# Tuning a minibinder against a DUF7479 domain-containing protein

The target was a DUF7479 domain-containing protein from Thermodesulfobacteriota, possibly a single domain of the full protein. Its binding site combined a methionine-rich helix, a neighboring strand and an acidic tail.

Target sequence: MDHENSTPLEMEPDVRNLLEQRGIRVEDVRRTLSVTDKEHLFHTNKATGHRLAYVISPKVTYWVEYALEEGYYRIFNAYSHRMKILEGFNLPSKKEPQETDWFCARCLVPLALATVKLAYLDETFAVDLPSCPTCQRVLISEENAVVKMAMAERMLEDK

Starting minibinder, 64 residues: MRRRYRRYFRRRRRLSRRFRRFIREYLAERGGVDVSEEEVYRLFLELFFNNEEFMRMIERFLRQ

Predicted structure:
């Protein structure tokens, strides 16, 4: 087992273009899946069957939406954000539960709202996000990352 | 990506006086106390991600 990226990736042209636009390389996708898929560190959507995995790195967190097919990963989407998830600090949310199609594949339970700590530019703040109530892995939606976090990052970060 | 390693610590942007005033006025209308400049960033982030009405108000503010 000399190669972590032995499983092929397949992407439709529009997905490849989207990742290029977002500055997400194939290597980023492969690295994310290499440390998450076999450990079941992903969420599964009961409506689509798609898996959603993430990996936190010092500067960027990558999210990959995919399916494991016979002998390869089919990639449907990827996105990223610079705000860092602070793991291990989740608290029960005070907000009303919301229905979700997302389940934690490792713990086999639906995600539930939790108050999650995020860090950005020396500030720690709290956001209510879907999370596994057992292992605390978080779900940050594409809209949150690409629209909301991107907007806040542009407003707060000096280029 | 490697060109950015010399900038591992990102500097936060100084928010405009107009924007800071908007945040403070929003909080004051809702019974908030005086907010230090250091707290404005954290409160902005918490409101922006947890309150859709606030997010829409910020979007409207930025269009002006």
């Amino acid at each position: 087992m000399d190669h972590e990226n032995s499983t092929p990736l397949e992407m439709e042209p529009d997905v490849r273009n989207l990742l290029e636009q977002r500055g997400i390389r194939v290597e980023d996708v492969r690295r994310t899946l290499s440390v998450t898929d076999k450990e079941h560190l992903f969420h599964t959507n009961k409506a689509t069957g798609h898996r959603l995995a993430y990996v936190i790195s010092p500067k960027v967190t990558y999210w990959v939406e995919y399916a494991l097919e016979e002998g390869y990963y089919r990639i449907f989407n990827a996105y990223s954000h610079r705000m860092k998830i602070l793991e291990g600090f989740n608290l029960p949310s005070k907000k009303e539960p919301q229905e979700t199609d997302w389940f934690c594949a490792r713990c086999l339970v639906p995600l539930a709202l939790a108050t999650v700590k995020l860090a950005y530019l020396d500030e720690t703040f709290a956001v209510d996000l879907p999370s596994c109530p057992t292992c605390q892995r978080v779900l940050i939606s594409e809209e949150n990352a690409v629209v909301k976090m991107a907007m806040a990052e542009r407003m707060l970060e000096d280029k | 990506m490697r060109r950015r390693y010399r900038r591992y610590f990102r500097r936060r942007r100084r928010l405009s006086r107009r924007f800071r005033r908007f945040i403070r006025e929003y909080l004051a209308e809702r019974g908030g106390v005086d907010v230090s400049e250091e707290e404005v960033y954290r409160l902005f982030l918490e409101l922006f991600f947890n309150n859709e009405e606030f997010m829409r108000m910020i979007e409207r503010f930025l269009r002006q």

All structures and outcomes described here were computed, and none was confirmed by experiment.

In the starting model, the binder's arginine-rich opening loop ran along target residues L156 to D158. Binder helix 2 lay between the target strand (E123 to D128) and the target helix carrying K148, M151 and M155, which binder helix 3 also touched. Each trial mutated the current lead, meaning the best design so far, and was compared with it. Mutations always refer to the binder.

## The arginine-rich loop and its surroundings

Trial 1 combined R12Y and R13T, a pair that is expected to hurt binding. Binder R12 had formed a salt bridge with target E123, while R13 had hydrogen-bonded to the backbone of target R154 and L156 and rested against the tail. The variant could not be placed reliably, so its contacts were unknown. Removing two positive charges beside acidic residues was a plausible cause.

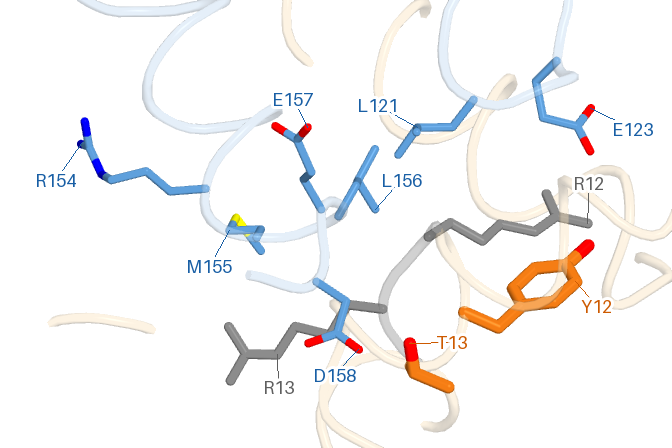
R12Y and R13T laid onto the earlier pose, with old side chains in gray, new ones in orange and target residues, including E123 and R154 to D158, in blue. Each close-up shows one of several predicted models, with close polar atoms joined by dashes; the discussion ignores those that don't recur across predictions.

L15Q and R42A, in trial 2, are also expected to hurt. Binder L15 had leaned on target L156, whereas R42 had only grazed the target strand. Again, no dependable pose emerged. Polar glutamine may have been a poor partner for the target's leucine, but its effect could not be separated from the loss of the arginine.

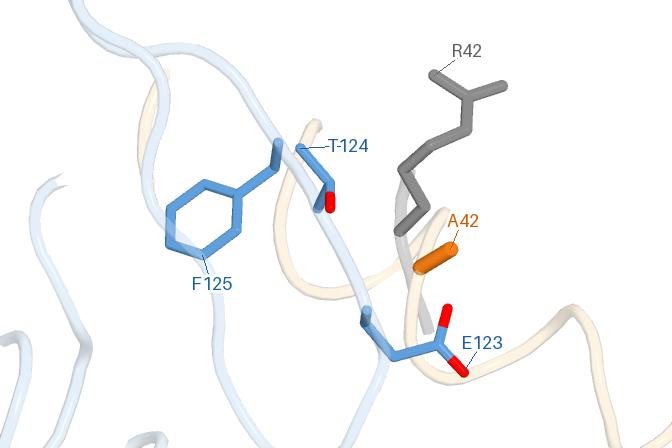
R42A beside target E123, T124 and F125.

## Helix 3 and the target helix

Trial 3 introduced M55F and I58V, which together are expected to help. Binder M55 had touched target K148, and the phenylalanine reached both K148 and M151. The smaller V58 kept the contact with target M155. Elsewhere, binder E52 gained a salt bridge to target K148, and binder R12 stopped packing against target E123. A broad aromatic ring probably covered the nonpolar parts of lysine and methionine better, although neither mutation was tested alone. Both were carried forward.

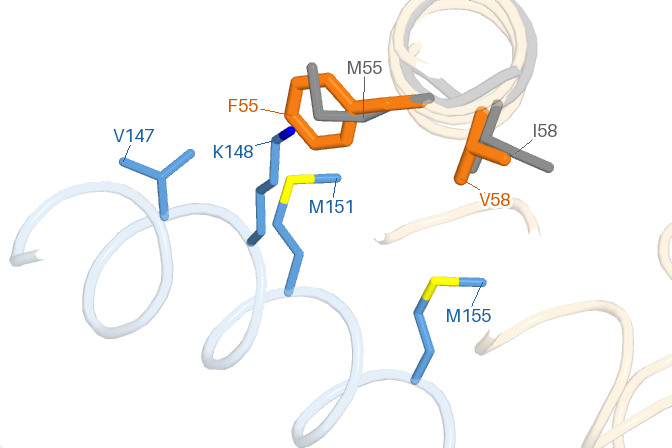
M55F and I58V with target V147, K148, M151 and M155.

In trial 4, Y26L with M57A is expected to make little difference. Neither position held a stable contact with the target before or after. Binder F48 picked up target M155 and binder R12 lost target L121, with no clear net effect, so the current lead was kept.

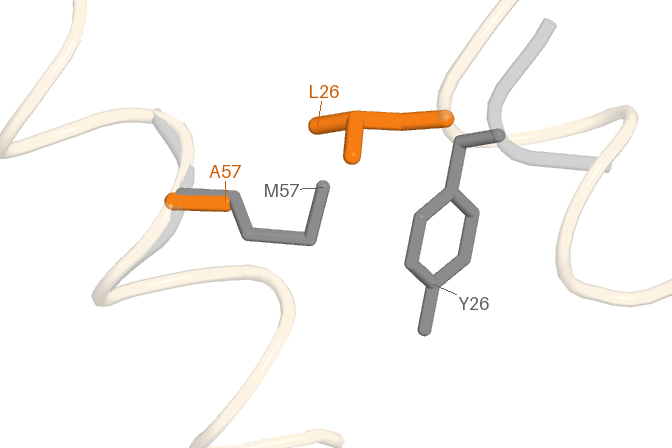
Y26L and M57A, with no target residue close enough to draw.

## Hydrogen bonds to the target backbone

Trial 5 paired R13V with N50L and is expected to hurt severely. Binder R13 had bonded to the target backbone near the tail, and binder N50 to the backbone of target A126 and D128. The variant had no trustworthy pose. Valine and leucine side chains cannot form hydrogen bonds, so the pair may have loosened two separate anchors at once.

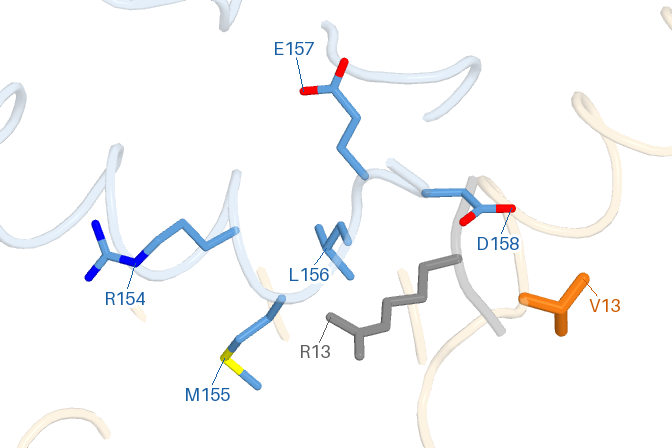
R13V laid onto the earlier pose, beside target R154 to D158.

The same positions became R13H and N50Y in trial 6, and this too is expected to hurt badly. No reliable placement showed what became of the old bonds. Histidine and tyrosine can both form hydrogen bonds, which suggested that polarity alone was insufficient. Histidine lacks arginine's reach and dependable charge, and tyrosine is much bulkier than asparagine.

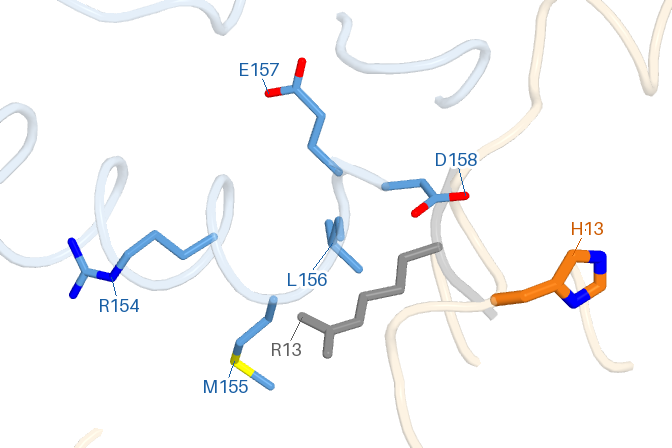
R13H superimposed on the earlier pose, near target R154 to D158.

## Helix 2 and the hydrophobic center

Trial 7 brought L27A and F49L, a combination expected to help. Binder position 27 had no lasting target contact in either form. L49 retained the phenylalanine's contacts with target M83, F125, V127, K148 and M149, giving up only A152. Binder N50 now also rested on target V127, and binder R13 traded packing against target E157 for a hydrogen bond to its backbone. Leucine may have let the helix settle more comfortably, though L27A could have contributed indirectly. Both mutations joined the current lead.

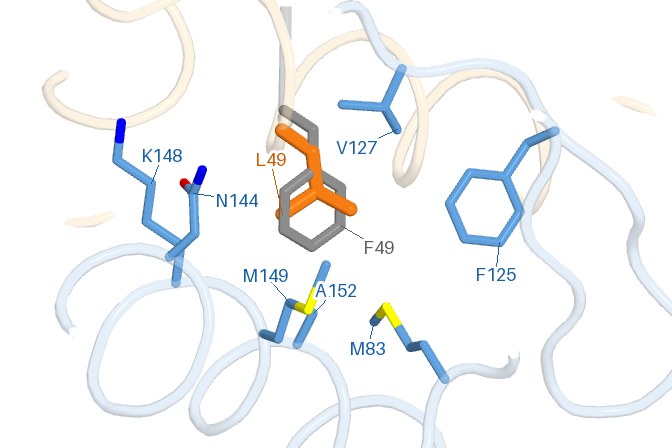
F49L among target M83, F125, V127, K148, M149 and A152.

R42L and E52Y, tested in trial 8, are expected to hurt. Leucine lay against target F125, where the arginine had only brushed the strand. Tyrosine removed a possible repulsion from target E143, but it gave up the salt bridge to target K148 and scarcely reached that residue. Binder R13 also went back from bonding to packing at target E157. The lost polar interactions may have outweighed the new nonpolar one.

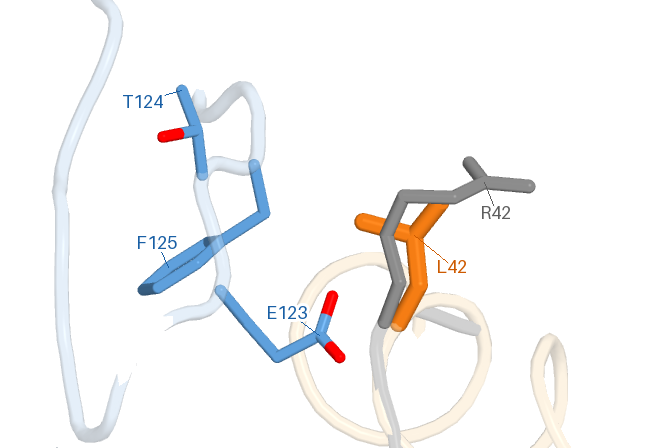
R42L next to target E123, T124 and F125.

Trial 9, with R42H and F48E, is likewise expected to hurt. Binder F48 had covered target K148, M151 and A152. The variant adopted a different pose, in which E48 made a backbone hydrogen bond to target K159 and H42 had no consistent partner. Burying a carboxylate is costly, which could explain why position 48 left its largely nonpolar patch.

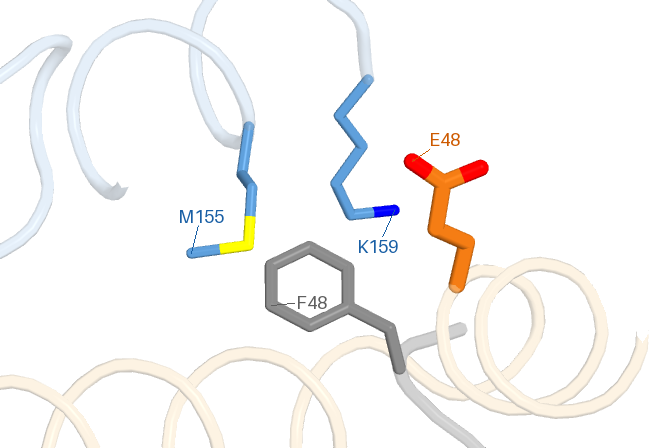
F48E near target M155 and K159, with the old binder laid onto the new pose.

Trial 10 made R7E and F44L, which are expected to hurt greatly. Binder F44 had spanned target A152, M155 and L156, but leucine kept only L156. The pose shifted, and despite some new contacts elsewhere, binder R10 lost its salt bridge to target E157. Position 7 had no stable contact either way, yet reversing its charge may have weakened the loop's attraction to the acidic tail.

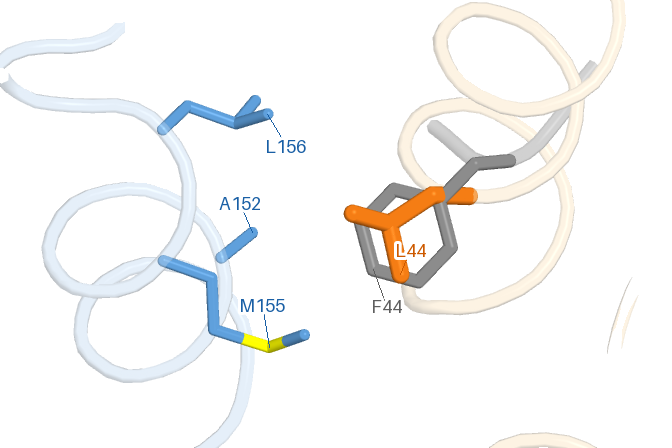
F44L with target A152, M155 and L156.

R7Q with R42L, in trial 11, is expected to hurt as well. Binder position 7 still had no regular partner, and L42 again settled on target F125. These contacts did not explain the result. Both mutations removed positive charge, which might have mattered at longer range.

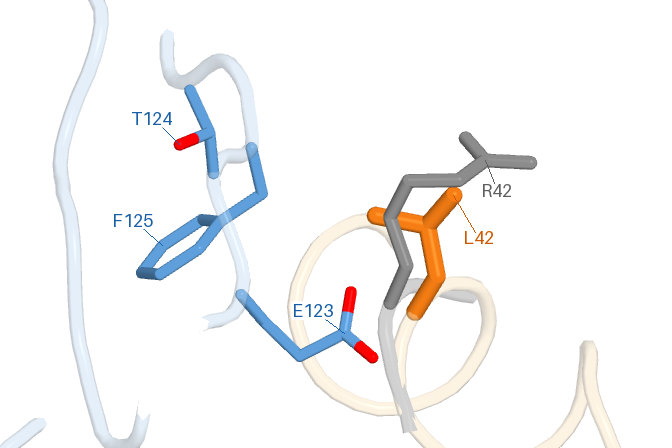
R42L alongside target E123 to F125.

## Positions outside the contact surface

Trial 12 made the single mutation V35T, which is expected to help. Neither side chain at this loop position engaged the target, but binder R42 now lay against target F125. Threonine resembles valine in shape and adds a hydroxyl, so it may have suited the loop better and subtly adjusted helix 2. Whatever the mechanism, the predicted gain belonged to V35T, and it was carried forward.

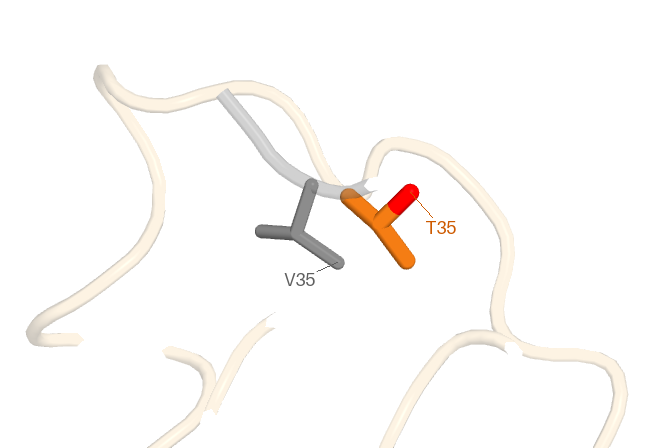
V35T, with no target residue near enough to show.

On its own in trial 13, Y26L is expected to hurt. The position still made no steady contact, while binder L62 lost target M151 and binder R12 gained a hydrogen bond to the backbone of target L121. Tyrosine may have supported the binder's own helix packing. Any such role depended on context, since Y26L had been tolerated alongside M57A in an earlier lead.

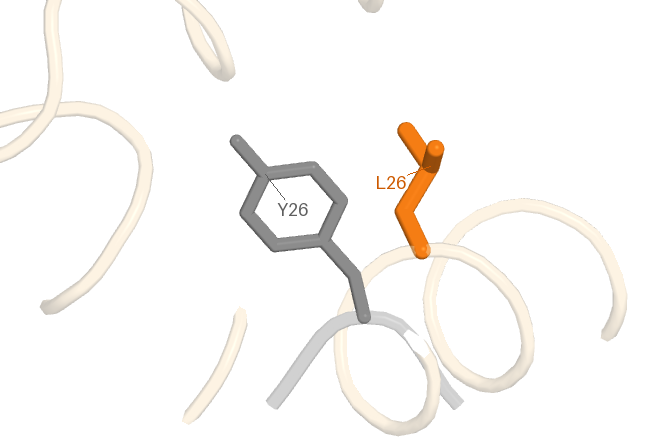
Y26L, with no target residue within drawing range.

## Contacts around target E123 and M151

Trial 14 shortened two side chains through Y41V and L62A, and is expected to hurt. Like the tyrosine, V41 touched target E123 and L156. Binder L62 had covered target M151 and M155, whereas alanine hardly reached M151. Binder F55 also lost M151, and binder R42 lost target F125. The opening loop gained contacts, but apparently too little to offset the thinner nonpolar coverage.

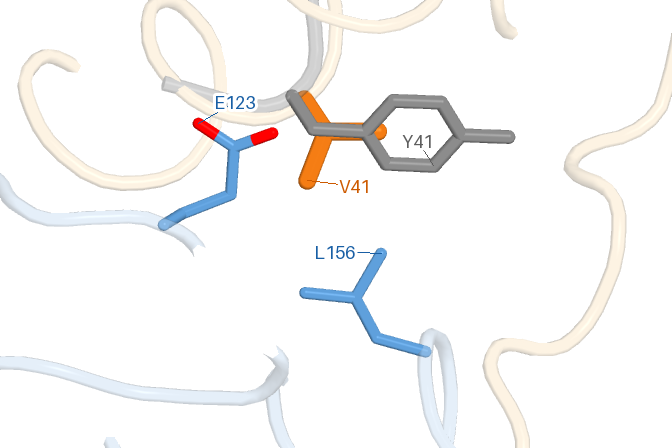
Y41V with target E123 and L156.

The mutations of trial 15, R12H and F48M, are expected to hurt substantially. Histidine lost the salt bridge to target E123, and methionine kept target M151 and A152 but not K148. As the pose shifted, the backbone hydrogen bonds from binder R11 to target D158 and from binder R13 to target L156 disappeared. One or both original side chains probably helped keep the loop aligned with the tail.

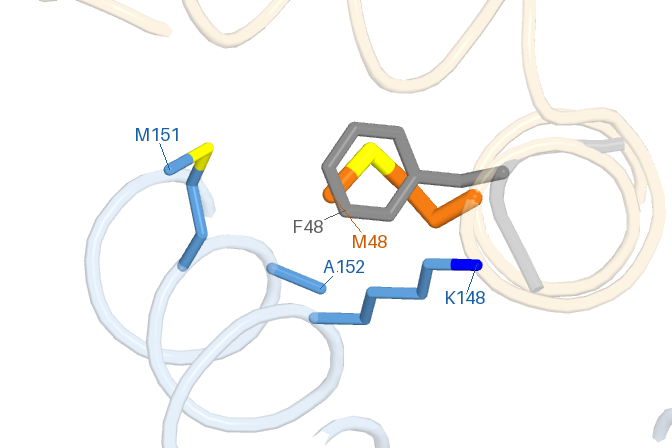
F48M facing target K148, M151 and A152.

## The scaffold and the edge of the interface

In trial 16, E29G together with T35V is expected to hurt. Neither position contacted the target consistently before or after, so the interface offered no explanation. T35V undid the mutation favored in trial 12, and glycine may also have destabilized binder helix 1.

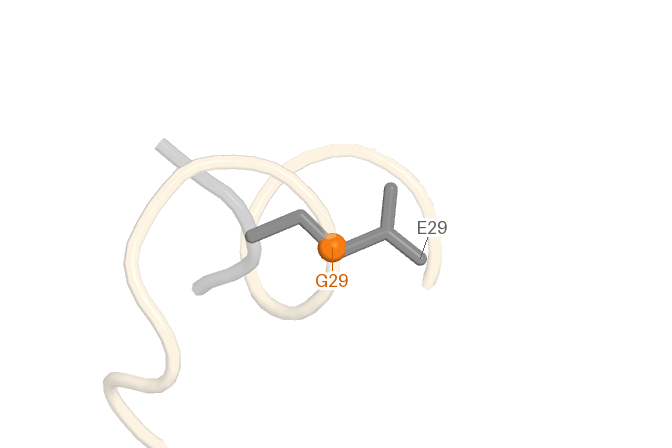
E29G, with no target residue close enough to include.

Trial 17 combined E38A and M57A, which are expected to leave binding essentially unchanged. Both positions lacked stable target contacts throughout. Binder F44 gained target A152 while binder L62 lost target M151, and the mutations were not retained.

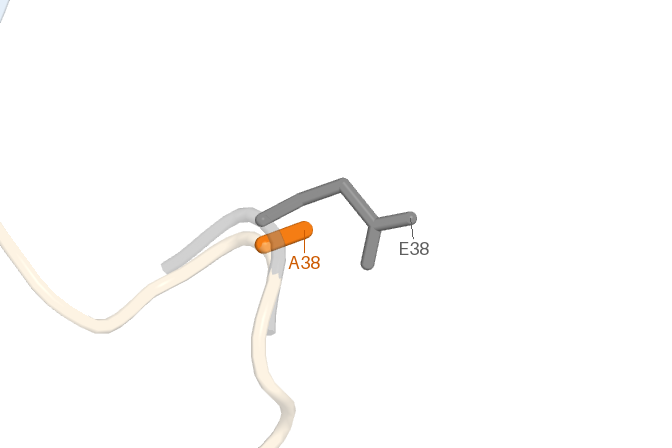
E38A, with no target residue near enough to draw.

A28V and Y41K, made in trial 18, are expected to hurt sharply. Binder position 28 stayed out of the interface. Y41 had rested on target E123 and L156, but lysine only skimmed E123 despite their opposite charges. Binder R12 lost its salt bridge to E123, and binder R11 and R13 lost their backbone bonds to target D158 and L156. Valine at position 41 had preserved both of tyrosine's contacts in a milder setback, suggesting that nonpolar packing here supported the loop.

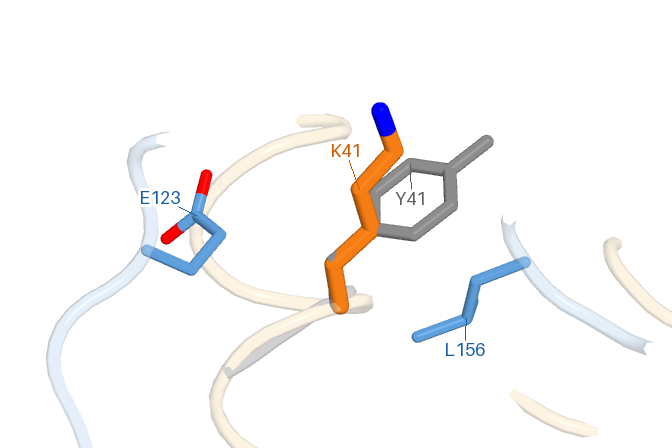
Y41K beside target E123 and L156.

## What this target wants from a binder

The best design came from trial 12 and carried L27A, V35T, F49L, M55F and I58V. Together, these mutations are expected to help greatly relative to the start, and the interface was predicted with confidence.

Final sequence: MRRRYRRYFRRRRRLSRRFRRFIREYAAERGGVDTSEEEVYRLFLELFLNNEEFFRMVERFLRQ

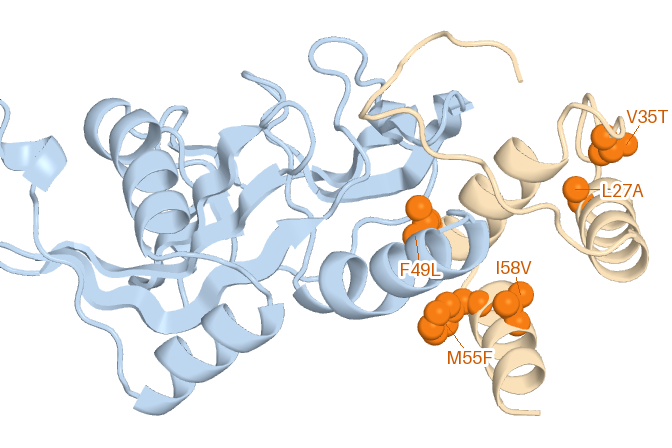
The whole final complex, with the target in pale blue, the binder in pale orange and side chains that differ from the start as orange spheres.

The predictions favored a hydrophobic center, with binder Y41, F44 and F48 covering the target surface from K148 to L156, and binder L49 filling the pocket beside target M83, F125 and V127. On binder helix 3, they favored F55 paired with V58, plus a full-sized L62, over target M151 and M155.

Around that center, the preferred designs kept specific polar partners. Binder R10 and R12 paired with target E157 and E123, and binder E52 with target K148. Binder R11 and R13 bonded backbone to backbone with the tail, while binder N50 bonded to the target strand. Away from the target, threonine was preferred to valine at binder position 35.

The predictions disfavored variants that removed loop arginines, replaced binder R42 or N50, put a charge at position 41 or 48, or trimmed the side chains at 41, 44 or 62. Most of those mutations came in pairs, so their individual costs remained uncertain.